Study questions on an antibody Fv against elongation factor Tu domain 2

The target is domain 2 of elongation factor Tu from Anaerocolumna aminovalerica; the sequence shown may be only one domain of the protein. Elongation factor Tu delivers aminoacyl-tRNA to the ribosome during protein synthesis. The binder is an antibody Fv, made of a heavy-chain domain (VH) and a light-chain domain (VL). Every structure and every binding outcome below comes from a structure prediction model, not from an experiment. Residues are numbered sequentially along each chain as shown, not by an antibody scheme.

Target: MGIFNIFSKKEDISELGKYAFEMQIDDIFSLIPTGVVLVGIIRKGKIHTNSDIMIIDKNGKILHKKIVSAMEQFYKPVSFAKKGQAVAIKLDNITKEEINIGNYIVIE

Starting design: VH: QVQLQQSGGGSVKPGGSLKLSCSASGFTINFFIMSWVRQTPEKRLEWVASMDQDGDTAYPDTVKGRFTISRDTVKNIVYLQMSSLRSEDTAMYYCVRDYFIIIYWGQGTTVTVSS VL: DVLLTQTPLSLPVSLGEQASISCRSSQSLLDSNGIASLEWYLQKPGQSPKLLIYKTMNRASGVPDRFSGSGSGTDFTLKISRVEAEDLGIYYCFQGYGAPLTFGGGTKLEIK

Co-folded model of the target and the binder:
């Protein structure tokens, strides 16, 4: 029974990472005058404004390296977010067309 | 796909009670802020309840103490328990998922409070 | 409380004309980045409200470019450059920045 439970509790998405922080991108919004907002639920770790992050595809290929310029929860700026929370993350100097839903934000 | 399917409305006398249900599919409700918004016969939209990811609730003064938002995270259902109903509570009640912006509204459930 | 005042209450137009709807907030909606969290919704007859504009000027996915939003801290405008029949309904501004969450009183866009 115990071995069976271990296999049945396997998390598909957690298999991607050795990373300290992981969030799958669920939605992407443009923000005028500049930047994108990436929205998702934090699956592992914690993140701060000004964190250095990477955007990777589902195979672990690094697509972009960026700095978190701002974060928001429920219409209010926040400086910190952690596992189990939804968060909106603003990135500068990148367009919506350079990112796909289902990419990941990770921190080593 | 994200859907919010509502039920439980109807007509009651003043002082009565009703419990509205909002069945969510395509997402897990306890990772979002879930809210109730009502539309009066005069077509005014009013926020009446919210529950955040941690289960903390908020209400405007007009319904505080009379309305209770709750959830069943196993069945993925959000509820609005309404008590001590007044004629001014007559409205179409919408369940909404609030995340970054309000983008998903249920179909609405009519509540009528009259003698 | 943040009070949103919409004008006009009713806006009769001919198809193809420009429409302009105003929303004034009793308090500034600017965040620390200078961006106002003001949204616009359209409710067509028999439907739930649907998002048109977020963060003052950003169109939601699938919203035609004849819709534009503008404004700053307290004064906001929604413009429709050429009104089409599918644009008819009630328009609401909304803010979730200050508690409690509040909507404007609505503007009914209708044919002359």
């Amino acid at each position: 029974m115990g071995i069976f439970n271990i296999f049945s509790k396997k998390e598909d998405i957690s298999e991607l990472g050795k990373y300290a922080f992981e969030m799958q991108i669920d939605d992407i919004f443009s923000l005028i005058p500049t930047g994108v907002v990436l929205v998702g639920i934090i699956r592992k770790g914690k993140i701060h404004t000004n964190s250095d992050i990477m955007i990777i595809d589902k195979n672990g290929k690094i697509l972009h390296k960026k700095i978190v310029s701002a974060m928001e929860q429920f219409y209010k700026p926040v400086s910190f977010a952690k596992k189990g929370q939804a968060v909106a993350i603003k990135l500068d100097n990148i367009t919506k067309e350079e990112i796909n839903i289902g990419n990941y934000i990770v921190i080593e | 796909q994200v859907q919010l399917q509502q039920s439980g409305g109807g007509s009651v006398k003043p002082g009565g009670s009703l419990k509205l249900s909002c069945s969510a599919s395509g997402f897990t409700i306890n990772f979002f802020i879930m809210s109730w918004v009502r539309q009066t016969p005069e077509k005014r939209l009013e926020w009446v309840a919210s529950m955040d990811q941690d289960g903390d609730t908020a209400y405007p003064d007009t319904v505080k103490g009379r309305f209770t938002i709750s959830r069943d995270t196993v069945k993925n259902i959000v509820y609005l328990q309404m008590s001590s109903l007044r004629s001014e509570d007559t409205a179409m009640y919408y369940c909404v998922r609030d995340y970054f912006i309000i983008i998903y509204w249920g179909q609405g459930t009519t509540v009528t409070v009259s003698s | 409380d943040v009070l949103l005042t919409q004008t006009p209450l009713s806006l009769p137009v001919s198809l193809g004309e420009q429409a302009s709807i105003s929303c004034r907030s009793s308090q500034s909606l600017l965040d620390s980045n200078g961006i106002a969290s003001l949204e616009w919704y359209l409710q067509k007859p028999g439907q739930s409200p649907k998002l048109l504009i977020y963060k003052t000027m950003n169109r939601a996915s699938g919203v035609p470019d004849r819709f534009s939003g503008s404004g700053s801290g307290t004064d906001f405008t929604l413009k429709i450059s050429r009104v089409e029949a599918e644009d008819l309904g009630i328009y609401y501004c909304f803010q979730g920045y200050g508690a409690p969450l509040t909507f404007g009183g609505g503007t009914k866009l209708e044919i002359k």

In the modelled complex, both chains sit on a face built from target strands and the loop Q73 to P77. From VH, F31 and F32 in CDR-H1 rest on target I41, and I33 on target F74. In CDR-H3, D98 hydrogen-bonds to target Y75, Y99 lies over V39, G40 and A86 and hydrogen-bonds to the backbone of G40, F100 sits among F29, V37, V39, E72 and A88, and I101 touches F29. From VL, Y54, a framework residue beside CDR-L2, covers target F29 and hydrogen-bonds to the backbone of S30. In CDR-L2, K55 forms a salt bridge with target E72, M57 meets I32, and N58 lies on L31 and I32 and hydrogen-bonds to the backbone of I32. D31 in CDR-L1 touches target P77 but has the like-charged E72 nearby. This design is the first template; each candidate is compared with the template of the moment.

1. Problem: Does the VH F100A variant lose affinity for the target? Solution: Yes, a large loss of affinity is predicted, and the template stays as it is. F100, in CDR-H3, lies against target F29, V37, V39, E72 and A88. With alanine, the model no longer places this residue with confidence. A likely reason is size: alanine is too small to cover the mostly greasy surface that the phenylalanine ring covers.

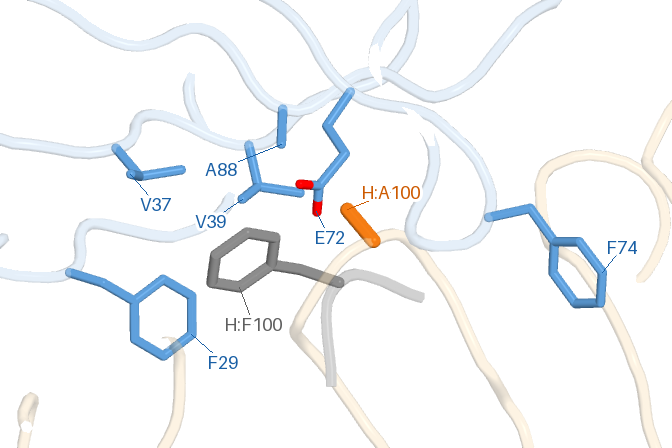
Close-up of VH F100A with target residues F29, V37, V39, E72, F74 and A88; the old side chain is gray, the new one orange and the target blue. In every panel, a dashed line is a polar contact in that particular model; the text goes by what most predictions agree on, which may be fewer bonds.

2. Problem: Suppose VL Y54M were present. Would this binder become a poorer binder of the target? Solution: Yes, a far poorer one by prediction, so the template is kept. Y54 does two jobs: it rests on target F29, and its side chain hydrogen-bonds to the backbone of S30. The model gives methionine no reliable placement. Methionine is greasy and of fair size, but it has neither an aromatic ring nor a hydroxyl, which probably matters here.

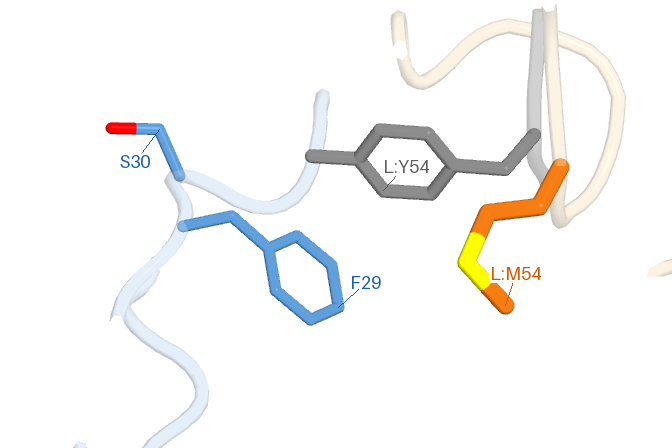
Close-up of VL Y54M with target residues F29 and S30.

3. Problem: If we swap in the VH D98Y variant, does the binder hold onto the target any differently? Solution: Yes, it is predicted to hold on better, and D98Y enters the template. In CDR-H3, D98 hydrogen-bonds to target Y75 and lies against it. Y98 loses that hydrogen bond but rests on both F74 and Y75, and VL E39 now touches Y75 too. The gain plausibly comes from placing an aromatic side chain against two aromatic target residues.

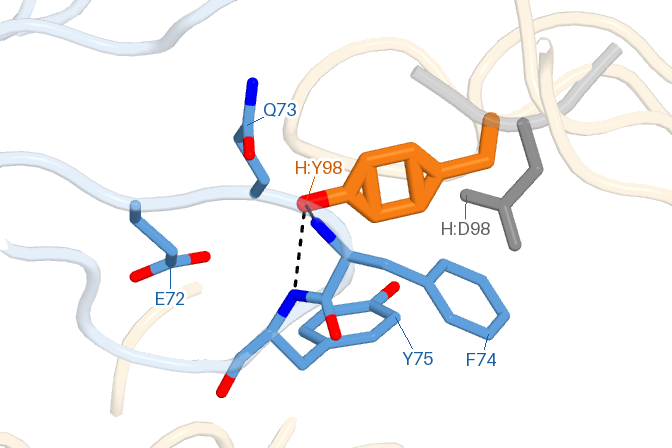
Close-up of VH D98Y with target residues E72, Q73, F74 and Y75.

4. Problem: Does the VH Y98E variant lose affinity for the target? Solution: No, affinity is predicted to be about the same. With no gain to carry forward, the template keeps Y98. The contacts do change: tyrosine rests on target F74 and Y75, while glutamate only grazes them. Those contacts don't explain why the prediction holds steady. The result is a caution that the advantage of tyrosine over aspartate here doesn't rule out every acidic side chain.

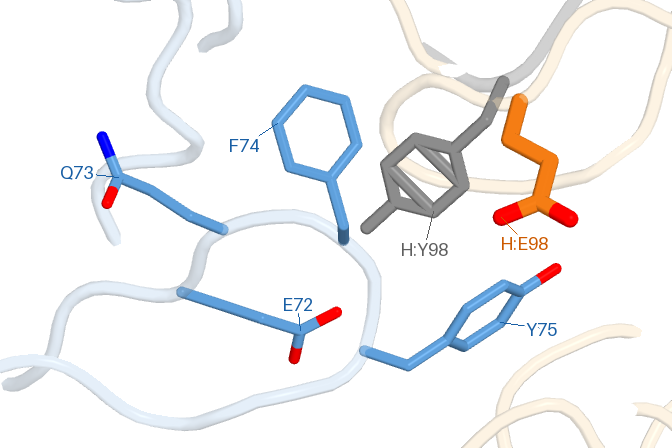
Close-up of VH Y98E with target residues E72, Q73, F74 and Y75.

5. Problem: Suppose VL Y54V were present. Would this binder become a poorer binder of the target? Solution: Yes, a poorer one is predicted, and the template keeps Y54. Valine gives up the contact with target F29 and the hydrogen bond to the backbone of S30, leaving only a marginal approach to L31. The modelled pose also shifts. VH Y99 picks up contacts with V87, but VH F100 comes away from F29, VL K55 from L31, and VL N58 loses its hydrogen bond to the backbone of I32. Valine is small and has no polar group, so it probably can't do the work of tyrosine.

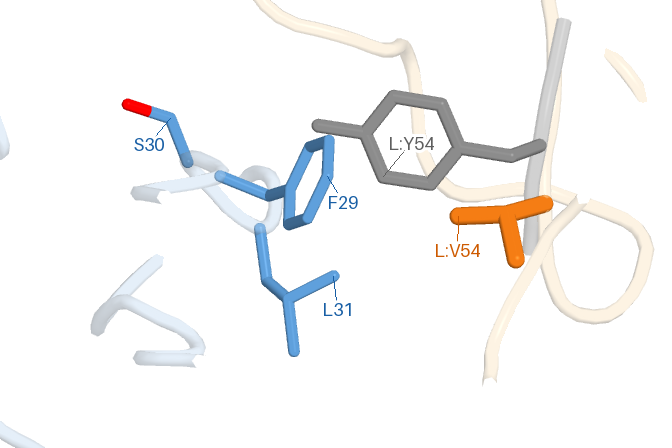
Close-up of VL Y54V with target residues F29, S30 and L31.

6. Problem: If we swap in the VH I33T and VH Y99W variant, does the binder hold onto the target any differently? Solution: Yes, it is predicted to hold on better, and both mutations join the template. At position 33, in CDR-H1, threonine still rests on target F74, as isoleucine did. At position 99, in CDR-H3, the template's tyrosine hydrogen-bonds to D26 and to the backbone of G40 and lies on D26, V39 and G40. Tryptophan gives up those hydrogen bonds but spreads over D26, D27, V39, G40, I41 and A86. The larger aromatic surface may help, but the two mutations arrive together, so neither can be given the credit.

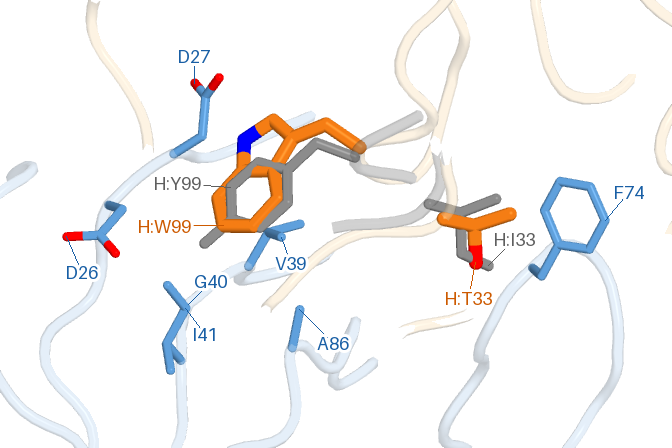
Close-up of VH Y99W and VH I33T with target residues D26, D27, V39, G40, I41, F74 and A86.

7. Problem: Does the variant with VH F31K and VL G96S lose affinity for the target? Solution: Yes, a large loss is predicted, and the template is unchanged. F31, in CDR-H1, rests on target I41 and G84; lysine keeps only I41. In CDR-L3, G96 makes slight contact with Y75, while S96 lies against it, as VL L101 now does. Elsewhere, VH Y98 loses its hydrogen bond to the backbone of F74, VL D31 its contact with P77, and VL E39 its hydrogen bond to Y75. A charged lysine is probably a poor replacement for phenylalanine beside I41, but the pair can't be separated.

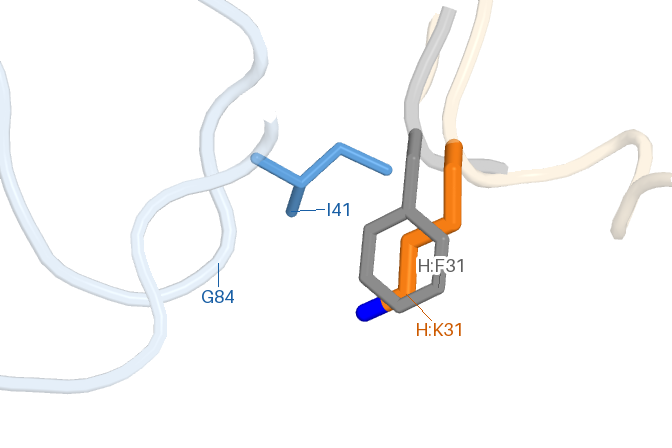
Close-up of VH F31K with target residues I41 and G84.

8. Problem: Suppose VL N58L were present. Would this binder become a poorer binder of the target? Solution: Yes, a far poorer one is predicted, and the template keeps N58. This CDR-L2 asparagine lies on target L31 and I32, and its side chain hydrogen-bonds to the backbone of I32. The model can't settle leucine in a dependable position. Leucine is similar in size and suits greasy neighbours, but its side chain can't form a hydrogen bond, which is the likely cost.

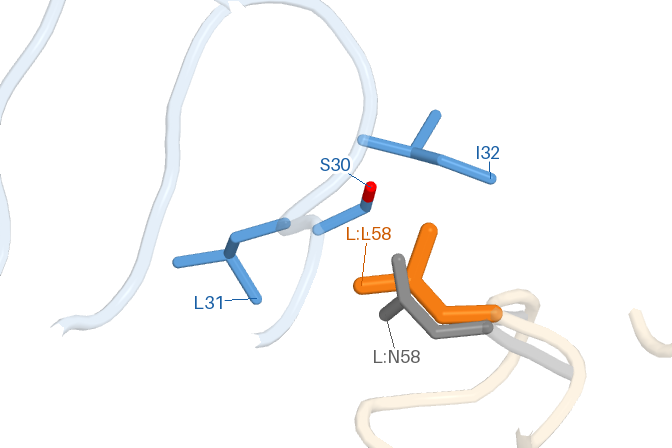
Close-up of VL N58L, with the variant laid onto the earlier design's pose, and target residues S30, L31 and I32.

9. Problem: If we swap in the VH F100R and VH I102H variant, does the binder hold onto the target any differently? Solution: Yes, it is predicted to lose hold badly, so the template remains. Both positions are in CDR-H3. F100 fills the patch of F29, V37, V39, E72 and A88, whereas I102 has only a faint contact with target Y75. Neither new side chain is placed with confidence. Arginine brings a positive charge to a largely greasy patch, which probably hurts even with E72 at its edge, but the share due to I102H is unknown.

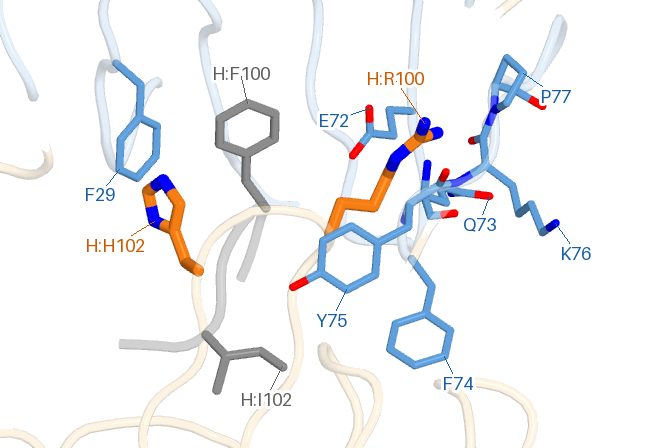
Close-up of VH F100R and VH I102H, with the variant laid onto the earlier design's pose, and target residues F29, E72, Q73, F74, Y75, K76 and P77.

10. Problem: Does the VL Y97E variant lose affinity for the target? Solution: Yes, a large loss is predicted, and the template keeps Y97. In CDR-L3, the backbone of Y97 hydrogen-bonds to target K76. With glutamate that bond is gone, and only slight contact with Y75 and K76 remains. Opposite charge alone would suggest that an acid suits K76, so the contacts show what is lost but not why.

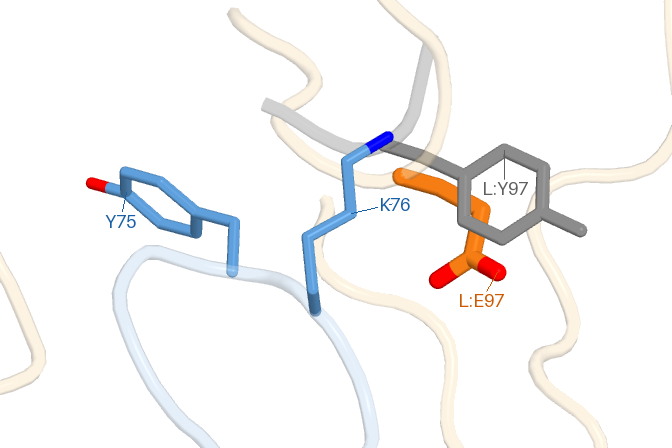
Close-up of VL Y97E with target residues Y75 and K76.

11. Problem: Suppose VL G96L were present. Would this binder become a poorer binder of the target? Solution: Yes, a poorer one is predicted, and G96 stays in the template. Locally the change looks helpful: glycine hardly meets target Y75, while leucine lies against it, and VL L101 joins in. Yet VH Y98 loses its hydrogen bonds to E72 and to the backbones of F74 and Y75. The bulkier side chain may disturb this neighbourhood, so the new greasy contact doesn't pay for what goes.

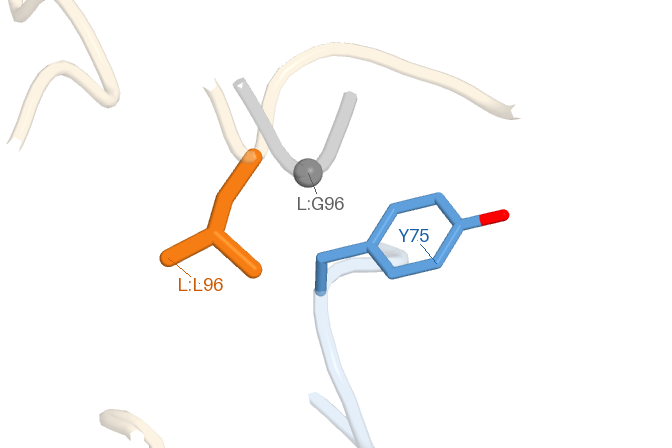
Close-up of VL G96L with target residue Y75.

12. Problem: If we swap in the VL Y54W and VL N58G variant, does the binder hold onto the target any differently? Solution: Yes, a severe loss of hold is predicted, and neither mutation is carried forward. Y54 covers target F29 and hydrogen-bonds to the backbone of S30; N58 lies on L31 and I32 and hydrogen-bonds to the backbone of I32. Neither replacement has a trustworthy position in the model. Tryptophan keeps an aromatic ring but lacks the hydroxyl, and glycine has no side chain to offer. Either change could be costly, and this candidate can't say which weighs more.

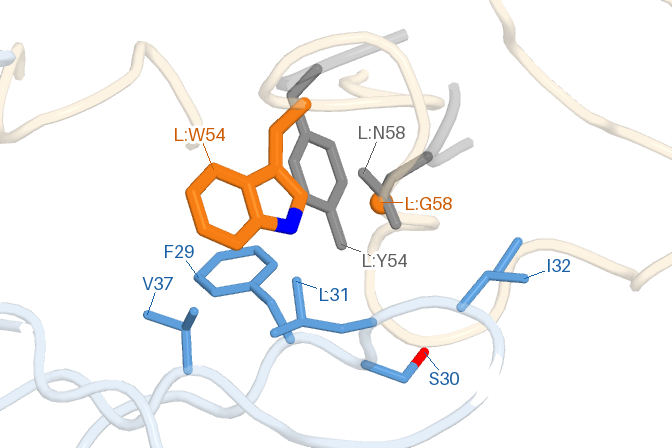
Close-up of VL Y54W and VL N58G with target residues F29, S30, L31, I32 and V37.

13. Problem: Does the variant with VH S50L and VH F100L lose affinity for the target? Solution: Yes, a large loss is predicted, and the template stands. In CDR-H2, S50 is only just within reach of target F74, and L50 rests firmly on it. In CDR-H3, L100 keeps F29 and V37 but gives up V39, E72 and A88. VH Y98 also loses its hydrogen bonds to E72 and to the backbones of F74 and Y75. Leucine is greasy but smaller than phenylalanine and not aromatic, which may explain the reduced coverage, though S50L may contribute to the loss.

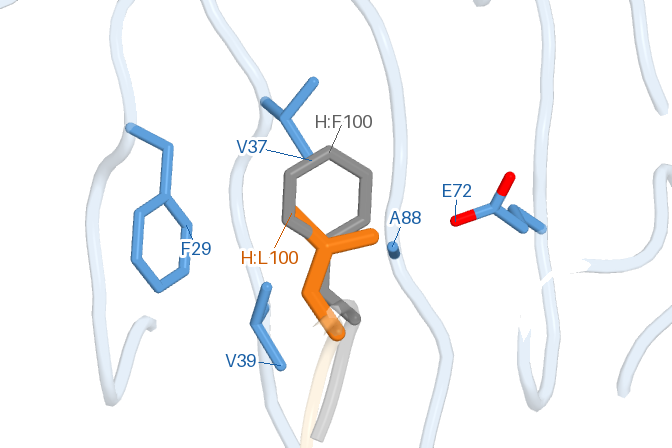
Close-up of VH F100L with target residues F29, V37, V39, E72 and A88.

14. Problem: Suppose VL N58Q were present. Would this binder become a poorer binder of the target? Solution: Yes, a far poorer one is predicted, and the template retains N58. Asparagine rests on target L31 and I32 and hydrogen-bonds to the backbone of I32; the model finds no secure place for glutamine. Glutamine carries the same amide group on a longer side chain, so length, and not only polarity, probably matters here.

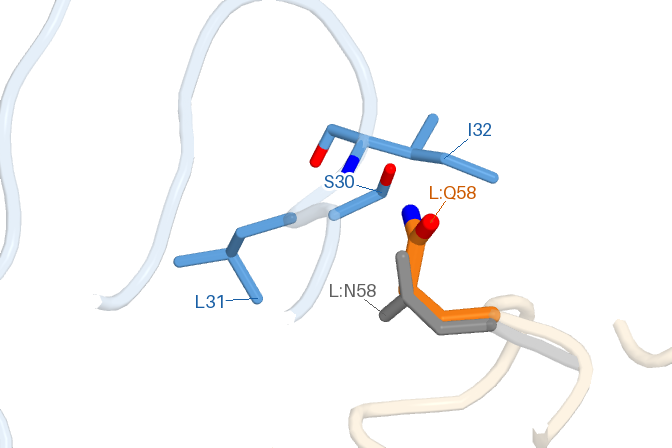
Close-up of VL N58Q, with the variant laid onto the earlier design's pose, and target residues S30, L31 and I32.

15. Problem: If we swap in the VL A99D variant, does the binder hold onto the target any differently? Solution: Yes, it is predicted to hold on better, and A99D enters the template. In CDR-L3, A99 has no lasting contact with the target, while D99 forms a salt bridge with K76. VH Y98 loses its hydrogen bond to the backbone of F74, a cost that seems to be outweighed. The simplest reading is that a negative charge meets a positive one where nothing was engaged before.

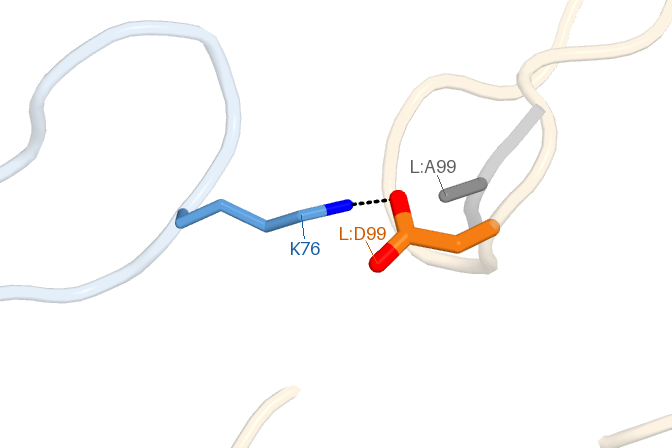
Close-up of VL A99D with target residue K76.

The overall best design is this last template, carrying VH I33T, D98Y and Y99W with VL A99D. It is predicted to bind far better than the starting design, and its modelled interface is confident.

Best design: VH: QVQLQQSGGGSVKPGGSLKLSCSASGFTINFFTMSWVRQTPEKRLEWVASMDQDGDTAYPDTVKGRFTISRDTVKNIVYLQMSSLRSEDTAMYYCVRYWFIIIYWGQGTTVTVSS VL: DVLLTQTPLSLPVSLGEQASISCRSSQSLLDSNGIASLEWYLQKPGQSPKLLIYKTMNRASGVPDRFSGSGSGTDFTLKISRVEAEDLGIYYCFQGYGDPLTFGGGTKLEIK

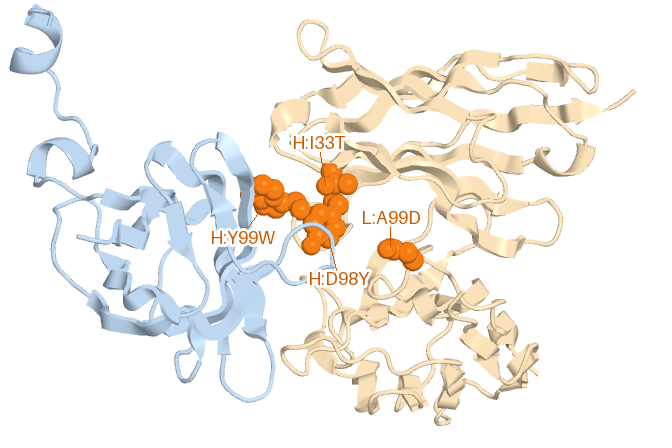
The whole final complex, with the target pale blue, the binder pale orange and the side chains that differ from the start shown as orange spheres.

What does this target want from a binder? The predictions favor a large aromatic side chain at VH 100, over target F29, V37, V39 and A88. Alanine there fares far worse on its own, and arginine and leucine do so in company with other mutations. At VL 54 they favor tyrosine, which pairs a ring on F29 with a hydrogen bond to the backbone of S30; methionine and valine both lose, as does tryptophan alongside N58G. At VL 58 they favor asparagine, since leucine lacks its polarity and glutamine its length.

Around the loop, tyrosine at VH 98 suits target F74 and Y75 better than aspartate does, though glutamate comes out about level with it. Tryptophan at VH 99 covers more of the target than tyrosine, but its benefit is untested apart from I33T. An acid at VL 99 suits K76, yet one at VL 97 does not, so a charge must be placed with care. It also looks wise to leave VL G96 small, because leucine there costs more than its contact with Y75 returns, and to be wary of lysine at VH 31, although that was seen only together with G96S. In general, the predictions favor keeping the side chains that already fit closely and adding new contacts where the template has few.